# Minibinder substitutions against human FCHO1

The target was F-BAR domain only protein 1 (FCHO1), with the sequence: MSYFGEHFWGEKNHGFEVLYHSVKQGPISTKELADFIRERATIEETYSKAMAKLSKLASNGTPMGTFAPLWEVFRVSSDKLALCHLELTRKLQDLIKDVLRYGEEQLKTHKKCKEEVVSTLDAVQVLSGVSQLLPKSRENYLNRCMDQERLRRESTSQKEMDKAETKTKKAAESLRRSVEKYNSARADFEQKMLDSALRFQAMEETHLRHMKALLGSYAHSVEDTHVQIGQVHEEFKQNIENVSVEML

The starting design was an 80-residue minibinder: SPDKITELKNLIRKLEDILNQAREGNPETLDDAFEKVAELMELIIDAALQTGDEDAILKALDALFQAIRAVSELRDKLEG

The two are predicted to dock like this:
């Protein structure tokens, strides 16, 4: 067994089951992220529509007279705010597409892992079969040895002694082959388990890397929108100051 | 099924108990322990496959891997 394999599965490892459980949670967390972003996009769209409706109603009821220029500044600022939230909605909808695309790649990787489990099951079934046969081969060899010793004590003919020796040699060879088959089957099963453990570890690392990138994109989209909102409000304040009272 | 998963868990527990007793027992009893492990391996594989549950199958594979490593360690102690 390799140094890595011994330290990975020995006293210092949580085992194959723990790694698989972590990887199984990956698709669940991907779906939960998509669902969260979808709900956030719905919130932003609702806000955008409500703000746009308010601005439209303000146009219908705009007072005549000297207040009209200030009212128009207020209405335009409200429209721009609605547009900021609509843009965030669109950014989040695009991000959902990225999350779902990663989810499709993730499902392909999980399918490959399931196919490896089938190969590992075949290996352990071979090992089980040889493990059941090994005690029978050992018992047969021991019985042939006891037969040979009994005949030797009884001073039996050389012909019968030669037959017993031949049977013991054949039983010894059968036992040796059974041990070799067991060792080969054990090594194959152990290697397949180690290969699967390495794959599960790599899958978990890849998942964390992708989730960090997706959350980073979410954070960037929200930050950019908040900067735009701040600019809308600064323009609103400046446009208020630009309306002259003397010209009213 | 829940019944088949419970049966599998009981078989795995028996396997773990035999190996724990073998670690604490006399070297002279190890041949008997190894034969019981071999019998339990077949039962565990069959029970795991009968569940049709991927999680149960993988748990069984992990238990069998740990058991085979334990057998190898115990055999190394016998050989010095």
């Amino acid at each position: 067994m390799s140094y890595f394999g011994e330290h990975f599965w020995g006293e210092k490892n949580h085992g194959f089951e723990v790694l698989y459980h972590s990887v199984k949670q990956g698709p669940i967390s991907t779906k939960e992220l998509a669902d969260f972003i979808r709900e956030r996009a719905t919130i932003e769209e609702t806000y955008s529509k409500a703000m746009a409706k308010l601005s439209k109603l303000a146009s219908n009821g705009t007072p005549m007279g000297t207040f009209a220029p200030l009212w128009e500044v207020f209405r335009v600022s409200s429209d721009k705010l609605a547009l900021c939230h609509l843009e965030l909605t669109r950014k989040l909808q695009d991000l959902i597409k990225d999350v779902l695309r990663y989810g499709e790649e993730q499902l392909k990787t999980h399918k490959k892992c399931k196919e490896e489990v089938v190969s590992t099951l075949d290996a352990v079934q071979v090992l089980s079969g040889v493990s059941q046969l090994l005690p029978k081969s050992r018992e047969n060899y021991l019985n042939r040895c006891m037969d040979q010793e009994r005949l030797r004590r009884e001073s039996t003919s050389q012909k019968e002694m030669d037959k017993a020796e031949t049977k013991t040699k054949k039983a010894a060879e059968s036992l040796r082959r059974s041990v070799e088959k067991y060792n080969s089957a054990r090594a194959d099963f152990e290697q397949k388990m180690l290969d699967s453990a390495l794959r599960f570890q790599a899958m978990e690392e890849t998942h964390l890397r992708h989730m960090k990138a997706l959350l980073g994109s979410y954070a960037h989209s929200v930050e950019d929108t908040h900067v735009q909102i701040g600019q809308v409000h600064e323009e609103f304040k400046q446009n208020i100051e630009n309306v002259s009272v003397e010209m009213l | 099924s829940p019944d088949k998963i419970t049966e599998l868990k009981n078989l795995i527990r028996k396997l773990e108990d035999i190996l724990n007793q073998a670690r604490e027992g006399n070297p002279e009893t190890l041949d008997d322990a190894f034969e019981k492990v071999a019998e339990l391996m077949e039962l565990i594989i069959d029970a795991a496959l009968q569940t049709g549950d991927e999680d149960a199958i993988l748990k069984a594979l992990d238990a069998l891997f740990q058991a085979i490593r334990a057998v190898s360690e115990l055999r190394d102690k016998l050989e010095g």

The site was a largely helical surface of FCHO1. Binder helix 2 lay along the target stretch from L121 to P135. Binder helix 3 covered a hydrophobic patch that included target W9, F16, V124, F189 and M193, with charged target residues such as E17, K24, K114 and R186 around it. All structures and binding effects described here were computed, and none was tested by experiment.

Each mutant was made from, and compared with, the best design up to that point, called the parent sequence.

## 1. A to Y at position 38, R to G at position 69

Binder A38, in helix 2, sat against target S131 and made a backbone hydrogen bond to Q132. Binder R69, in helix 3, touched target M1. The variant carrying both substitutions was predicted to bind the target worse.

Y38 kept the contact with target S131 and hydrogen bonded to Y182, but lost the bond to Q132. G69 only grazed target W9. The tyrosine may have crowded a tight spot, or the glycine may have weakened helix 3, and the two effects could not be separated. Neither substitution was kept.

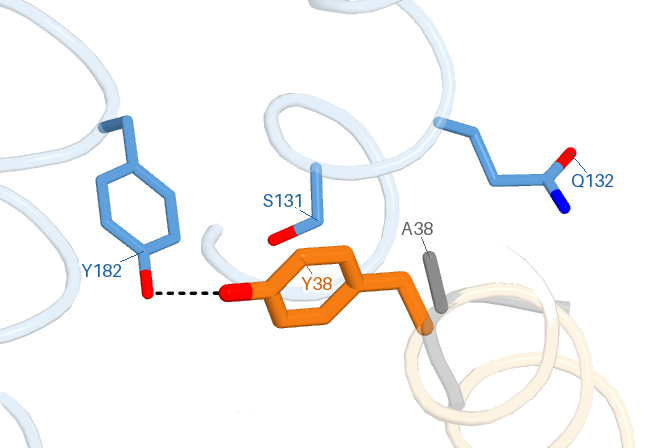
A to Y at position 38, with the old side chain in gray, the new one in orange, and target S131, Q132 and Y182 in blue. These views use one predicted model apiece and draw its polar contacts as dashes; the text counts only contacts that most of the models share.

## 2. A to L at position 48, L to M at position 58

Binder A48, in helix 2, had no lasting target contact, while L58, in helix 3, rested on target F16, Y20 and V117. In the predictions, this pair seemed to help binding.

L48 reached target L121, and M58 touched the same residues as the leucine had. Methionine is unbranched and flexible, so it may have fitted the aromatic rings more comfortably, although this mutant alone could not assign the credit. It became the parent sequence.

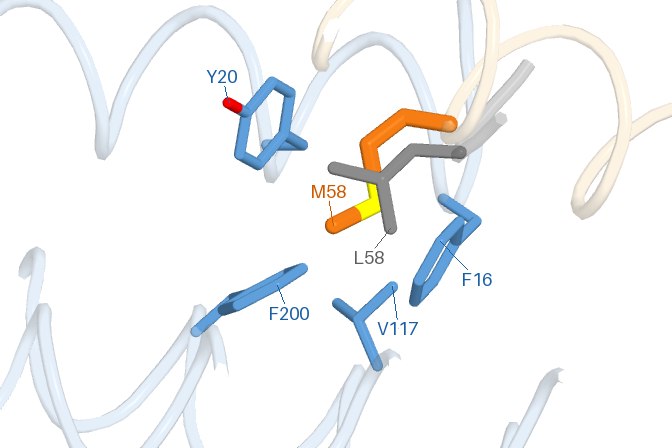
L to M at position 58, with target F16, Y20, V117 and F200.

## 3. D to W at position 62

Binder D62, in helix 3, touched target F16 and E17 and hydrogen bonded to the E17 backbone, which brought like charges close together. Honestly, the modelled mutant looked like a wash.

W62 lay against target F16 and M193, and the binder shifted, bringing its I12 onto target W9 and taking its I57 off target L121. Any gain from relieving repulsion may have been offset by the lost hydrogen bond and packing. D62 stayed.

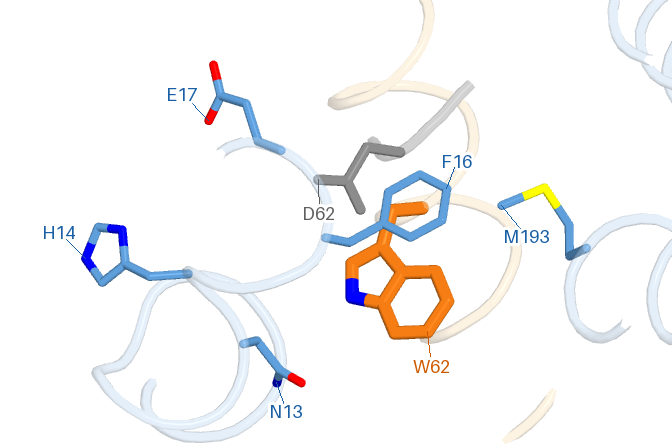
D to W at position 62, with target N13, H14, F16, E17 and M193.

## 4. L to A at position 48

Binder L48 leaned on target L121. Restoring alanine was predicted to be beneficial for binding relative to the parent sequence.

A48 made no lasting target contact, so the contacts did not explain the gain. This mutant became the parent sequence. It differed from the start only by M58, which pointed to the methionine as the useful substitution in mutant 2.

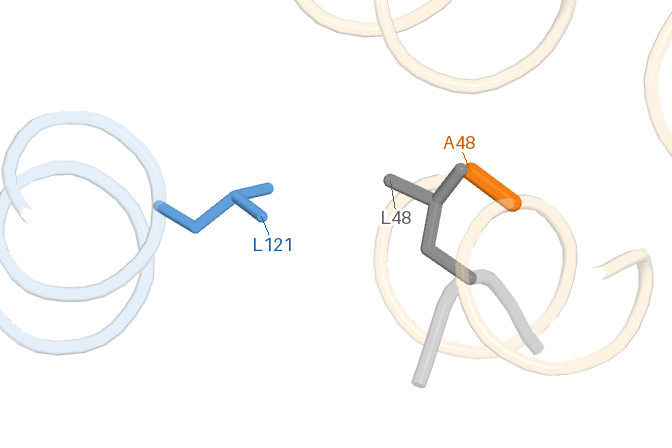
L to A at position 48, with target L121.

## 5. F to W at position 34

Binder F34, in helix 2, had no consistent contact with the target at this stage. The model suggested that tryptophan probably left affinity lower than before.

W34 reached target S131 and Y182, but binder M41, E42 and I45 lost their packing against target L127, Q132 and Q125, respectively. The larger ring may have disturbed the seating of helix 2. F34 was retained.

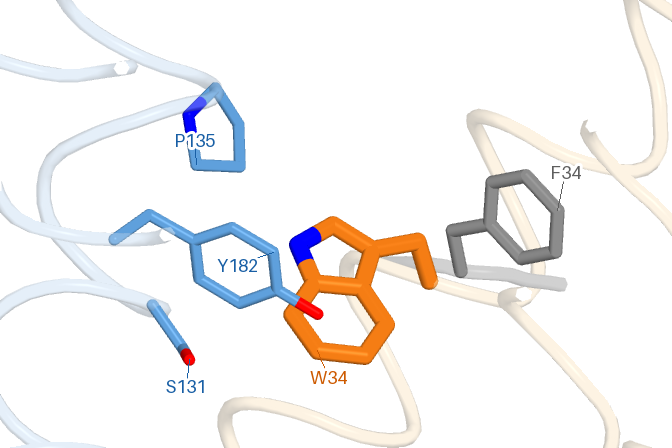
F to W at position 34, with target S131, P135 and Y182.

## 6. V to I at position 37, V to L at position 71

Binder V37, in helix 2, made no lasting target contact, and V71, in helix 3, only brushed target Y182. The variant was computed to bind about as well as the parent sequence.

Neither new side chain engaged the target. Binder F34 picked up target S131, L134 and P135, while binder E42 and I45 lost contacts, perhaps an even trade. Both valines stayed.

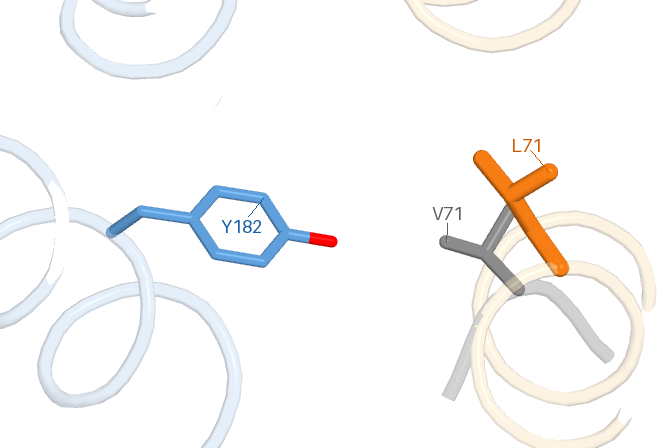
V to L at position 71, with target Y182.

## 7. E to D at position 54

Binder E54, in helix 3, hydrogen bonded to target Y20 and formed a salt bridge with target K114. Shortening it seemed not to matter for predicted binding.

D54 preserved both interactions and also packed against Y20, suggesting that either acid could span the gap. The parent sequence was unchanged.

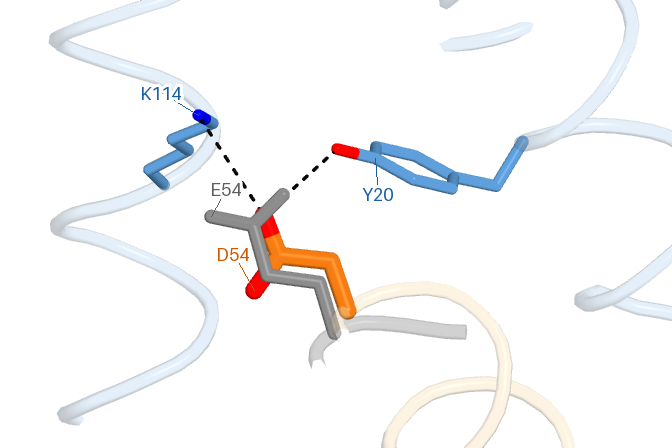
E to D at position 54, with target Y20 and K114.

## 8. E to F at position 54, I to V at position 68

Binder E54 made its polar contacts with target Y20 and K114, and I68, further along helix 3, lay on target L127 and R186. As modelled, this mutant looked like neither a gain nor a loss.

F54 packed against target Y20, K114 and V117, possibly making up for the missing hydrogen bond and salt bridge. V68 kept the isoleucine's partners and added target F189 and E190. Neither substitution was carried forward.

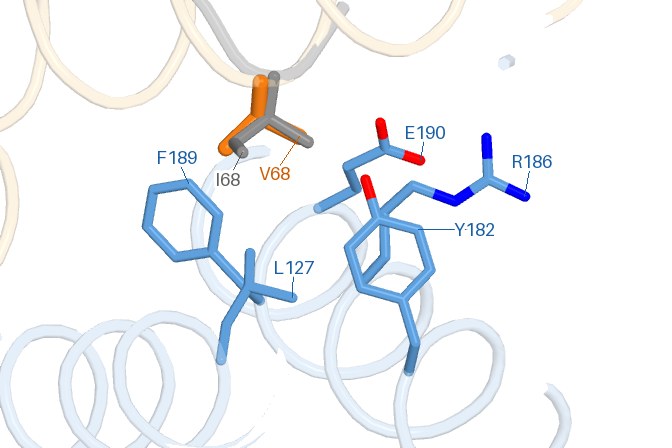
I to V at position 68, with target L127, Y182, R186, F189 and E190.

## 9. N to D at position 26, S to E at position 72

Binder N26 sat in a loop without lasting target contact, and S72, in helix 3, just skimmed target R186 and E190. The pair was predicted to be slightly beneficial for binding.

E72 formed a salt bridge with target R186 and a hydrogen bond to Y182, and binder F34 settled onto target S131, L134 and P135. Because D26 stayed off the target, the longer, charged side chain at 72 was the likelier cause, but it was never tested alone. Both substitutions entered the parent sequence.

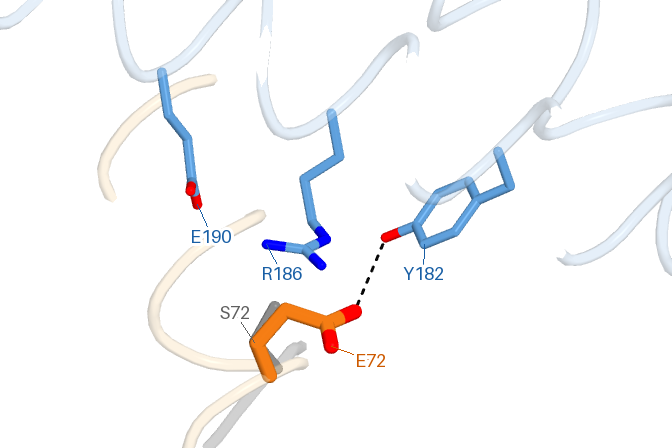
S to E at position 72, with target Y182, R186 and E190.

## 10. A to L at position 22, V to I at positions 37 and 71

Binder A22, V37 and V71, one in each helix, all lacked stable target contacts. The model suggested that these substitutions left affinity about where it was.

The larger side chains did not engage the target either, which may explain the result. New hydrogen bonds elsewhere, including binder D55 to target H21, brought no evident benefit, and the mutant was set aside.

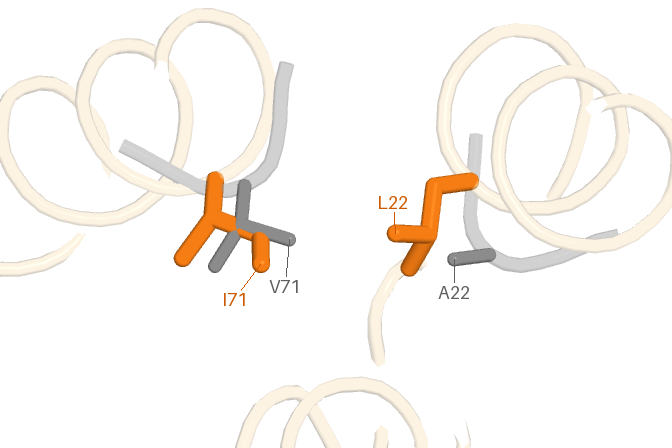
V to I at position 71 and A to L at position 22, with no target residue near enough to draw.

## 11. L to A at position 61, L to I at position 64

Binder L61, in helix 3, nestled among target F16, T120, L121, V124 and M193, and binder L64 also touched V124. The variant was predicted to bind worse.

A61 retained only target F16 and L121, while I64 moved to target L121 and F189. The binder shifted, and its F34 came away from target S131, L134 and P135. Alanine plausibly left the hydrophobic patch underfilled, though the β-branched isoleucine may have contributed. Both leucines stayed.

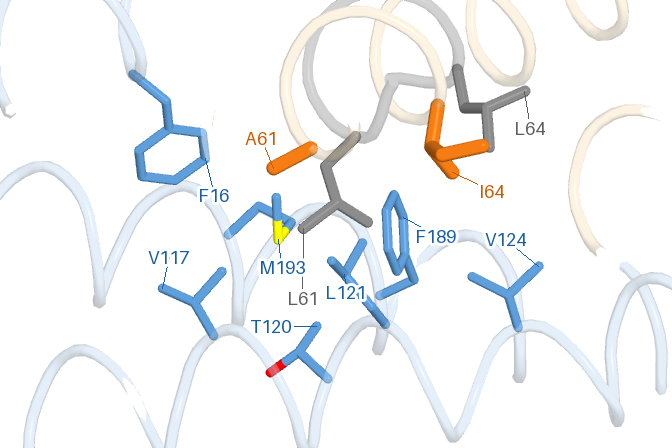
L to A at position 61 and L to I at position 64, with target F16, V117, T120, L121, V124, F189 and M193.

## 12. F to M at position 34, M to N at position 41, V to W at position 71

Binder F34 covered target S131, L134, P135 and Y182, and M41, also in helix 2, lay on target L127 and S128. Binder V71 had no regular partner. Honestly, the mutant looked like a large step backward in predicted binding.

M34 and N41 only grazed target L134 and S128, respectively, and W71 found no stable contact. Losing hydrophobic packing along helix 2 was a plausible cause, but no single substitution could be blamed. The mutant was dropped.

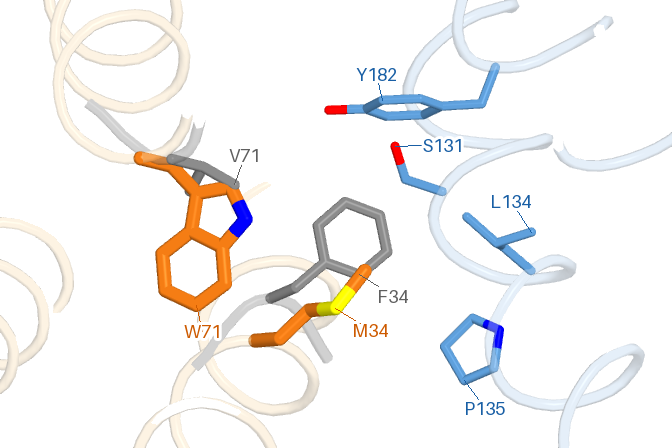
F to M at position 34 and V to W at position 71, with target S131, L134, P135 and Y182.

## 13. V to I at position 37, V to L at position 71

The substitutions of mutant 6 recurred in the parent sequence carrying D26 and E72, where neither valine held a target contact. They were predicted to be roughly neutral for binding.

Binder I37 and L71 again stayed off the target. Changes elsewhere may have balanced out, with target L121 gaining binder I45 and losing binder L49. The valines were retained.

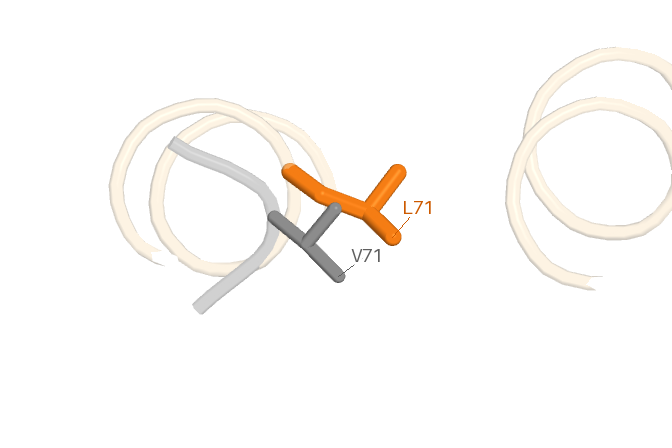
V to L at position 71, with no target residue near enough to draw.

## 14. D to L at position 31, V to I at positions 37 and 71

Binder D31, in helix 2, rested against target R138, while the valines had no lasting target contacts. The modelled affinity stayed about where it had been.

L31 still touched target R138, and neither isoleucine engaged the target. This suggested that the contact at 31 did not require a negative charge. None of the substitutions was kept.

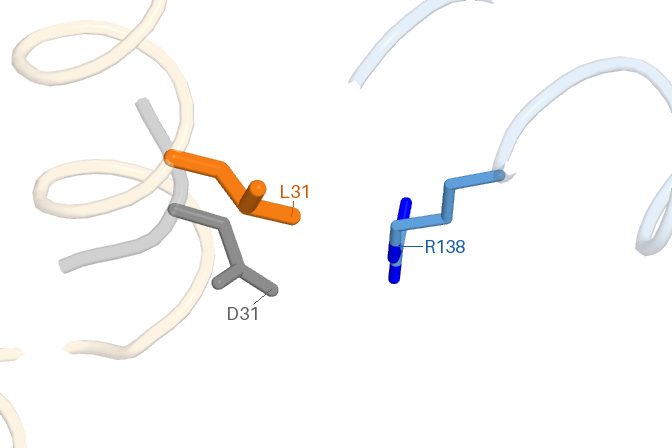
D to L at position 31, with target R138.

## The best design and what the predictions favored

Mutant 9 was the best overall and was predicted to bind far better than the starting design. It carried N to D at position 26, L to M at position 58 and S to E at position 72.

Final sequence: SPDKITELKNLIRKLEDILNQAREGDPETLDDAFEKVAELMELIIDAALQTGDEDAIMKALDALFQAIRAVEELRDKLEG

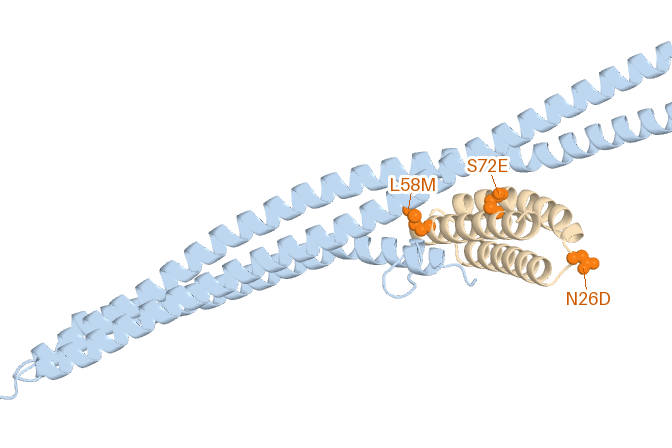
The final complex, with the target in pale blue, the binder in pale orange, and side chains that differ from the start as orange spheres.

The predictions favored a hydrophobic face spanning binder helices 2 and 3. The clearest preference was for methionine over leucine at 58, against target F16, Y20 and V117. Evidence from combined substitutions supported keeping leucines at 61 and 64, phenylalanine at 34 and methionine at 41. Binder I45 and F65 also packed into the interface but were never varied.

Among polar positions, the predictions slightly favored glutamate at 72, facing target R186 and Y182, when paired with binder D26. Binder positions 31, 54, 62 and 68 tolerated the alternatives tried, and modestly larger aliphatic residues at 22, 37 and 71 added nothing.

The main things to avoid were combinations that put small or polar residues into the hydrophobic face. Extra bulk on helix 2 was also disfavored in several cases despite making new contacts: leucine at 48, probably tryptophan at 34, and tyrosine at 38 when combined with glycine at 69.